Engineer: What is the target, and where is its site?

Analyst: It is a translation initiation inhibitor from Alphaproteobacteria, and the site consists mostly of loops. All structures and binding outcomes here are computed rather than measured.

Engineer: The target sequence is: MDDASPYKNQFLESLTVPPGTDLLMLSGVTPPIIDATVPDDTVAAYGDTETQTRGVLKDIAATLAKRGFAMKDVVKMQAFLVGDPAKGGKADFPAFSKAYLEFFGTSQNPNIPVRTRAQVTSLVWPGWLVEIEVIAAKRR

The starting nanobody is: QLQLVESGGGLVQAGGSLRLSCTASGSTYTAGWFRQGPGKEREFVAVIIVLLGKTYYVDSVKGRFTISRDNAKNTLYLQMNSLKSEDTAVYYCAARSLSEPETLYWGKGTRVTVSS

Predicted structure:
Amino acid sequence: MDDASPYKNQFLESLTVPPGTDLLMLSGVTPPIIDATVPDDTVAAYGDTETQTRGVLKDIAATLAKRGFAMKDVVKMQAFLVGDPAKGGKADFPAFSKAYLEFFGTSQNPNIPVRTRAQVTSLVWPGWLVEIEVIAAKRR
Amino acid sequence: QLQLVESGGGLVQAGGSLRLSCTASGSTYTAGWFRQGPGKEREFVAVIIVLLGKTYYVDSVKGRFTISRDNAKNTLYLQMNSLKSEDTAVYYCAARSLSEPETLYWGKGTRVTVSS
């Protein structure tokens, strides 16, 4: 048992989903535009990693709500990050965490999912620094 | 030089609908609608990334407005439903071409007035 892990409050090692649970799997969610006056294939159109992460998570919450789920029901997350040219081409994992912790492990949502994060070379569209896929589970 | 011609504006009762059109003189890869209400700055309404078909909306019009595009006709549409008095504005079409991606071209605008 190692409660001294720097990530102990951010994600679970494992989670069991019992029988009689509805599963909702989302396709990866990509960042919304924040500035439509700049070219849409630039980072500036979508913002930095923190801004993109917050926008993606907000859109995930909205999508879940349309299907009768909530962020508290998220059991698994996979996040793909792209290196930020302004950060020497490195993925800004601390900025991701700042936005992530606004939605998970909070007083309004104390739940945290199992999680994988990875830096990838690129996403489908230039300027996207973050794409997040979730699975939600809710007892019937 | 990309030229944009808007049409479809007019006077409509609250709760009504209008469809705006914008025809471009050439191919575009990003196209959208902006609006400027009385005494306000021009604001984003909707945009489509033509190559992806992905759309974005300002929160105040989500669920009421739909942007779409006919690539064969180089024509951008904005279907506006459930119109409210706060939607009253001059609506501008804006677009970029692949040959000049840093230049945002604007139409002259079409006036939409929503009466209560």
């Amino acid at each position: 048992m190692d409660d001294a892990s720097p990530y102990k409050n951010q994600f679970l090692e494992s989670l069991t989903v019992p029988p009689g649970t509805d599963l909702l799997m989302l396709s990866g969610v990509t960042p919304p535009i924040i500035d439509a006056t700049v070219p849409d294939d630039t980072v500036a159109a979508y913002g930095d990693t923190e801004t993109q992460t917050r926008g993606v998570l907000k859109d995930i919450a909205a999508t879940l709500a349309k299907r009768g789920f909530a962020m508290k029901d998220v059991v698994k997350m996979q996040a793909f990050l792209v290196g930020d040219p302004a950060k020497g081409g490195k993925a800004d994992f601390p900025a991701f965490s700042k936005a992530y912790l606004e939605f998970f492990g909070t007083s309004q949502n104390p739940n945290i999912p199992v999680r994988t994060r990875a830096q990838v070379t690129s996403l489908v569209w230039p300027g996207w620094l973050v794409e997040i896929e979730v699975i939600a589970a809710k007892r019937r | 030089q990309l030229q944009l011609v808007e049409s479809g504006g007019g006077l409509v009762q609250a709760g009504g609908s209008l469809r705006l059109s914008c025809t471009a003189s050439g191919s575009t890869y990003t196209a959208g609608w902006f609006r400027q209400g009385p005494g306000k700055e021009r604001e984003f309404v909707a945009v489509i990334i033509v190559l992806l078909g992905k759309t974005y909306y300002v929160d105040s019009v989500k669920g009421r407005f739909t942007i779409s595009r006919d690539n064969a006709k180089n024509t951008l549409y904005l279907q506006m439903n459930s119109l409210k008095s706060e939607d009253t504005a001059v609506y501008y079409c804006a677009a970029r071409s692949l040959s000049e991606p840093e230049t945002l071209y604007w139409g002259k605008g079409t006036r939409v007035t929503v009466s209560s």

Numbering is sequential along each chain, with no antibody scheme. Each variant is compared with the parent, the best design so far. What does p.Lys54Arg do in the binder's CDR2?

Analyst: The starting design has no reliable placement on the target, so Lys54 has no assignable partners. The mutation gives a predicted loss. Placement stays uncertain, leaving no contacts to explain it.

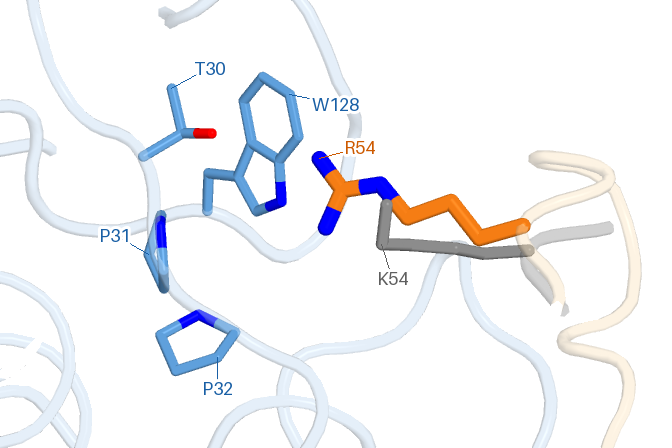
The p.Lys54Arg mutation near target Thr30 and Trp128, parent overlaid on the variant's pose, with the old side chain gray, the new orange and target residues blue. Dashes in these pictures mark polar contacts in a single prediction; the description keeps to bonds found in a majority of the models.

Engineer: And p.Arg96Gly, in CDR3?

Analyst: Arg96's partners are likewise unknown. A loss is predicted, again without a dependable pose. Glycine removes a charge and may loosen the loop.

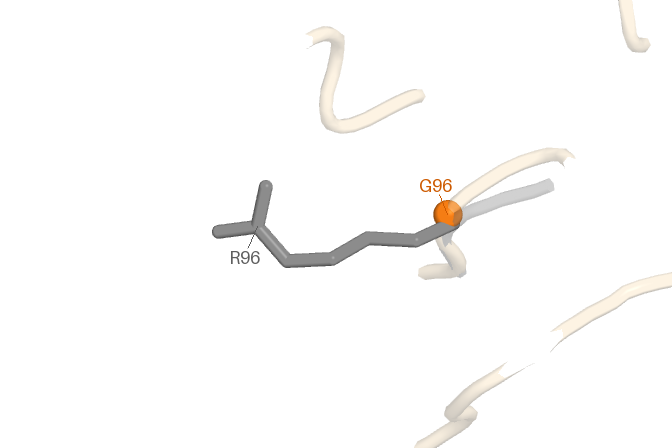
The p.Arg96Gly mutation, parent overlaid on the variant's pose, with no target residue close enough to draw.

Engineer: What about p.Leu52Arg, in CDR2?

Analyst: Leu52 cannot be placed against the target either. Swapping it for a charged residue brings a predicted loss, and the complex remains too uncertain to say why.

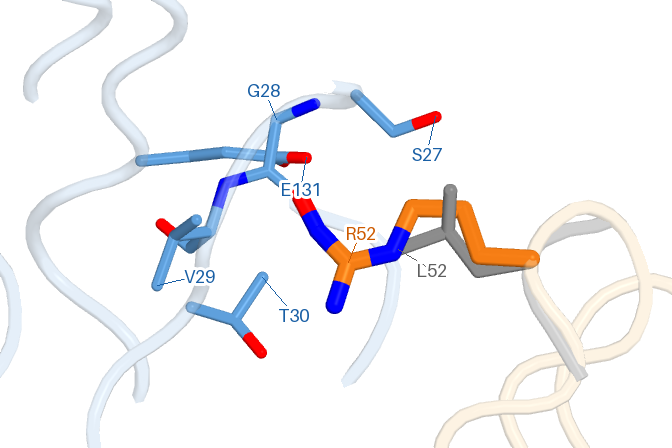
The p.Leu52Arg mutation near target Val29, Thr30 and Glu131, parent overlaid on the variant's pose.

Engineer: How does p.Leu104Tyr fare, in CDR3?

Analyst: Leu104 has no trustworthy contacts to compare. This variant shows a predicted loss, which its unresolved pose cannot explain.

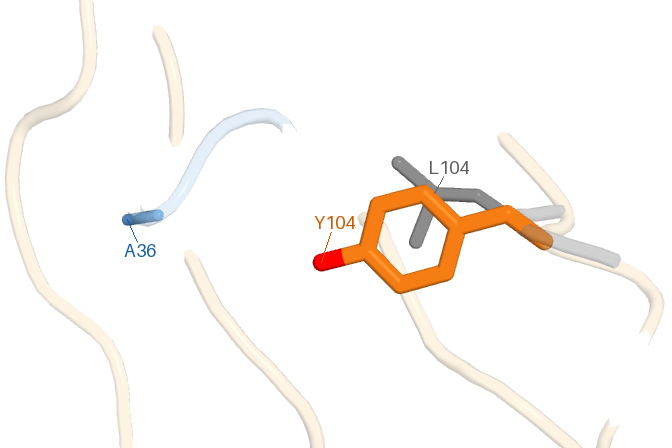
The p.Leu104Tyr mutation near target Ala36, parent overlaid on the variant's pose.

Engineer: And p.Glu102Arg, in the same loop?

Analyst: Glu102's partners are undefined too. Reversing its charge yields a predicted gain, and this variant becomes the parent. The complex now has a credible pose, with Arg102 lying against target Pro39 and forming a salt bridge to target Asp41. Glutamate was plausibly repelled by this acidic loop.

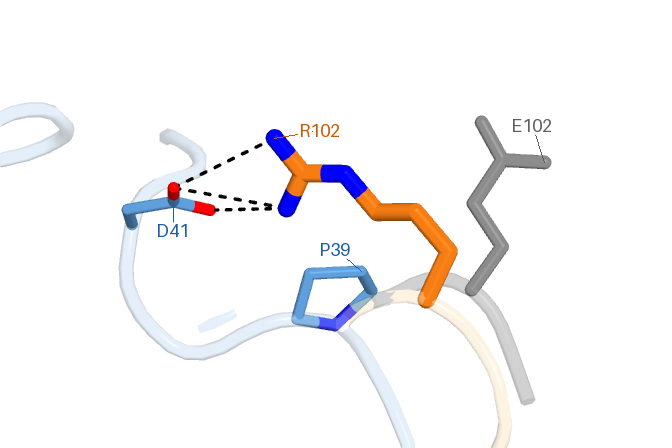
The p.Glu102Arg mutation with target Pro39 and Asp41.

Engineer: What does p.Lys54Arg do on this parent?

Analyst: Here Lys54 rests against target Trp128. Predicted binding is essentially unchanged, so lysine stays. Arginine trades that contact for a hydrogen bond to target Thr30, perhaps an even exchange. The same mutation fares worse in the starting design, so background matters.

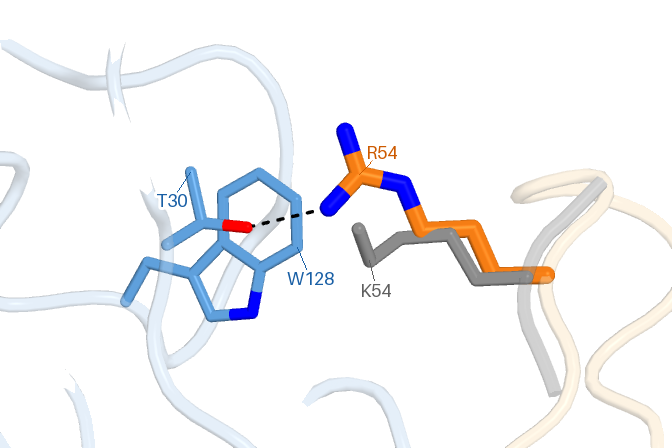
The p.Lys54Arg mutation with target Thr30 and Trp128.

Engineer: What about p.Tyr56Arg, at the edge of CDR2?

Analyst: Tyr56 packs against target Pro32 and Ile33. The predicted loss is large, and the binder no longer has a reliable placement. A flexible, charged side chain probably substitutes poorly for a ring on this nonpolar patch.

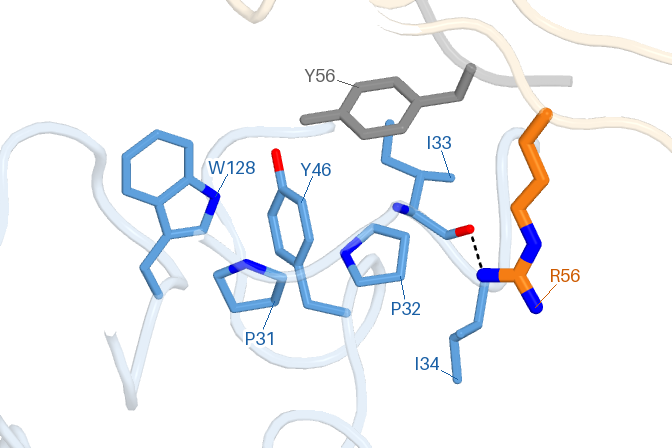
The p.Tyr56Arg mutation with target Pro32, Ile33 and neighbours.

Engineer: And p.Tyr56Asn?

Analyst: Replacing the same ring on target Pro32 and Ile33 gives a predicted loss, though a milder one than with arginine. The pose is uncertain. Asparagine may be too short and polar to cover the patch.

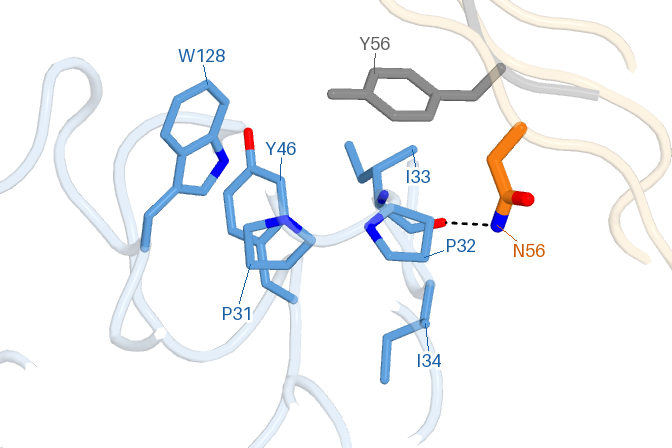
The p.Tyr56Asn mutation with target Pro32, Ile33 and neighbours.

Engineer: How does p.Leu52Met compare?

Analyst: In this parent, Leu52 nestles against target Trp125 and Trp128. Methionine causes a large predicted loss and leaves no dependable pose. Both residues are hydrophobic, which suggests that leucine's branched shape matters.

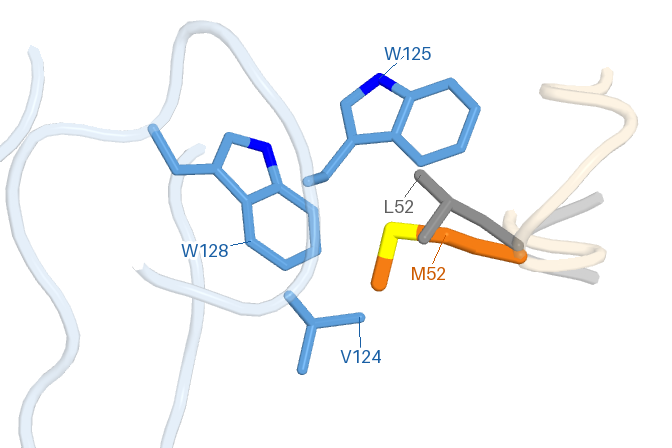
The p.Leu52Met variant overlaid on the parent's pose, with target Val124, Trp125 and Trp128.

Engineer: What happens with p.Tyr56Trp?

Analyst: This enlarges the ring that meets target Pro32 and Ile33. A large loss is predicted, with the placement again in doubt. Aromatic character alone seems insufficient: all three replacements point to a preference for tyrosine's size and shape.

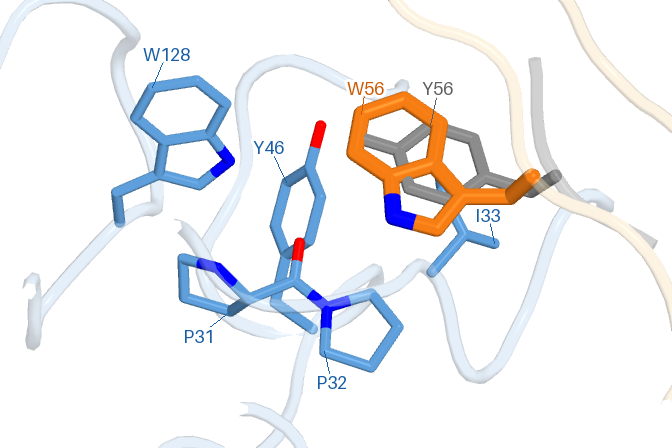
The p.Tyr56Trp mutation with target Pro32, Ile33 and neighbours.

Engineer: And p.Leu52Ser?

Analyst: Taking leucine away from target Trp125 and Trp128 produces a large predicted loss. No reliable contacts emerge, but small, polar serine probably cannot cover those rings.

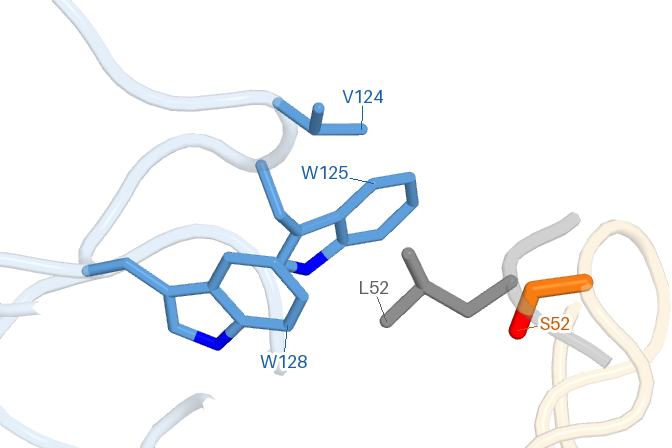
The p.Leu52Ser variant overlaid on the parent's pose, with target Val124, Trp125 and Trp128.

Engineer: What about p.Val47Trp, on the strand entering CDR2?

Analyst: Val47 only grazes target Ile33. The result is a predicted gain, and the mutation joins Arg102 in the parent. Trp47 packs against target Ile33 and Ala36 and hydrogen-bonds to target Asp40. Its indole likely fills space that valine leaves open, while supplying a hydrogen-bond donor.

Other contacts shift and may contribute. Binder Tyr29 gains contacts with target Asp41 and Trp125, and binder Phe44 with target Ile33. Binder Ile49 leaves target Asp40, and binder Lys54 leaves target Trp128.

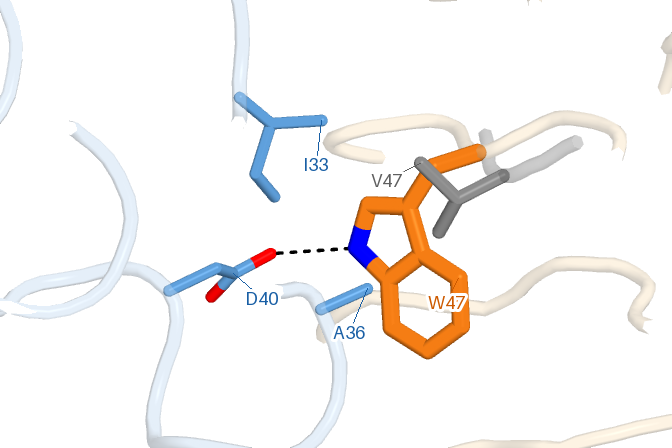
The p.Val47Trp mutation with target Ile33, Ala36 and Asp40.

Engineer: How does p.Leu52Phe fare?

Analyst: Leu52 now touches target Val124 as well as Trp125 and Trp128. The variant suffers a large predicted loss and cannot be placed with confidence. Phenylalanine may be too bulky and flat, consistent with a close fit that none of leucine's replacements reproduces.

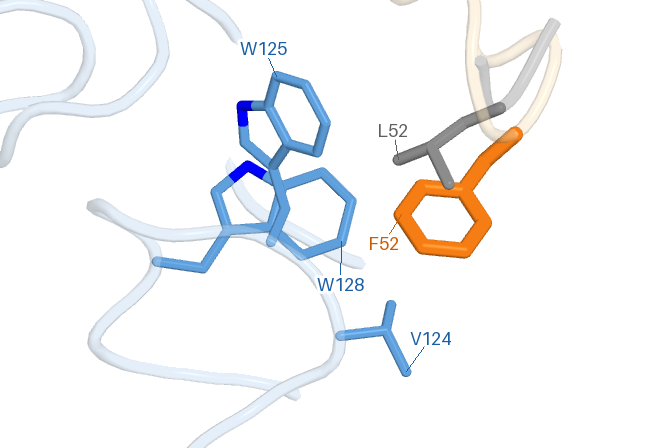
The p.Leu52Phe mutation with target Val124, Trp125 and Trp128.

Engineer: And p.Arg96Asn?

Analyst: Arg96 hydrogen-bonds to the backbone of target Ala36, Thr37 and Val38 and leans on Pro39. Here the predicted loss is large, and the pose becomes unreliable. Asparagine, like glycine, presumably lacks the reach and array of donors to engage several backbone carbonyls at once.

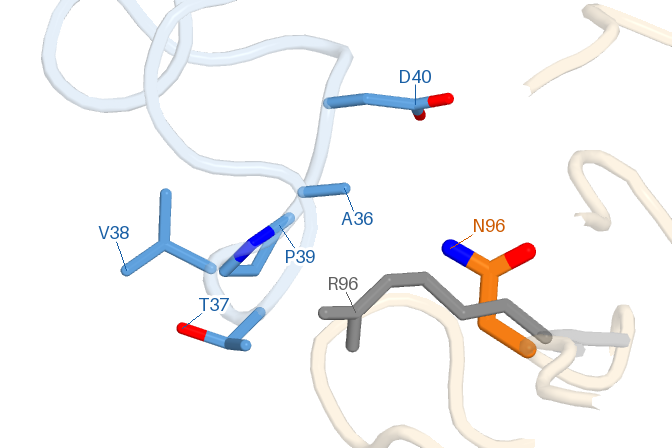
The p.Arg96Asn variant overlaid on the parent's pose, with target Ala36 through Asp40.

Engineer: What does p.Tyr29Arg do, in CDR1?

Analyst: Tyr29 hydrogen-bonds to target Asp41 and rests on target Trp125. A large predicted gain makes this variant the parent. Arg29 packs against both residues and forms a salt bridge with Asp41, so it probably adds charge attraction while preserving contact with the ring.

Elsewhere, binder Thr30 gains contact with target Trp125, and binder Arg96 gains packing and a salt bridge with target Asp40. Binder Trp47 loses target Ile33, and binder Asp59 loses its salt bridge to target Lys58. The benefit may partly reflect this wider adjustment.

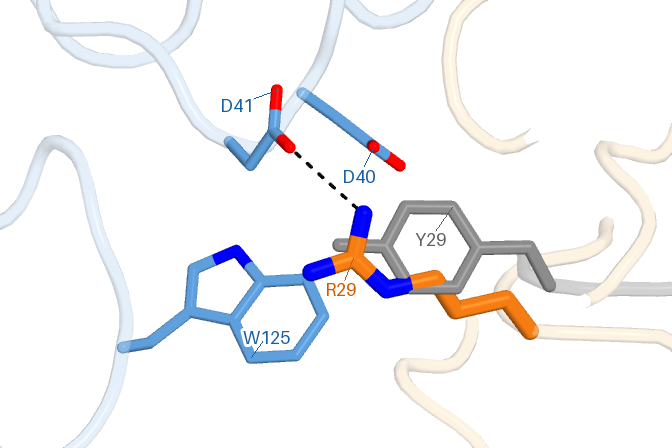
The p.Tyr29Arg mutation with target Asp40, Asp41 and Trp125.

Engineer: Which design ranks best overall?

Analyst: The one carrying p.Glu102Arg, p.Val47Trp and p.Tyr29Arg, with a confidently modelled interface and a large predicted gain over the start. Its sequence is: QLQLVESGGGLVQAGGSLRLSCTASGSTRTAGWFRQGPGKEREFVAWIIVLLGKTYYVDSVKGRFTISRDNAKNTLYLQMNSLKSEDTAVYYCAARSLSEPRTLYWGKGTRVTVSS

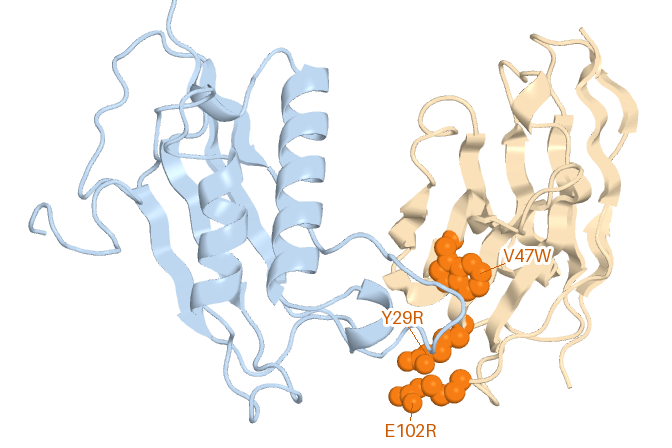
The final complex, target pale blue and binder pale orange, with side chains that differ from the start as orange spheres.

Engineer: What does this target want from a binder?

Analyst: The predictions favor positive charges and hydrogen-bond donors around its acidic loop. Binder Arg29 and Arg102 pair with target Asp41, while binder Arg96 engages target Asp40 and the preceding backbone. At binder position 47 they favor tryptophan over valine, reaching target Ala36 and Asp40.

On the nonpolar patches, they favor specific shapes: binder Leu52 against target Val124, Trp125 and Trp128, and binder Tyr56 against target Pro32 and Ile33. They argue against replacing either, even with a similar residue, and against shortening binder Arg96. Tyrosine at binder position 104 is also disfavored, though that comparison covers only the starting design. Added arginine brings no predicted gain at binder positions 52, 54 or 56, so it appears most useful where a target carboxylate lies within reach.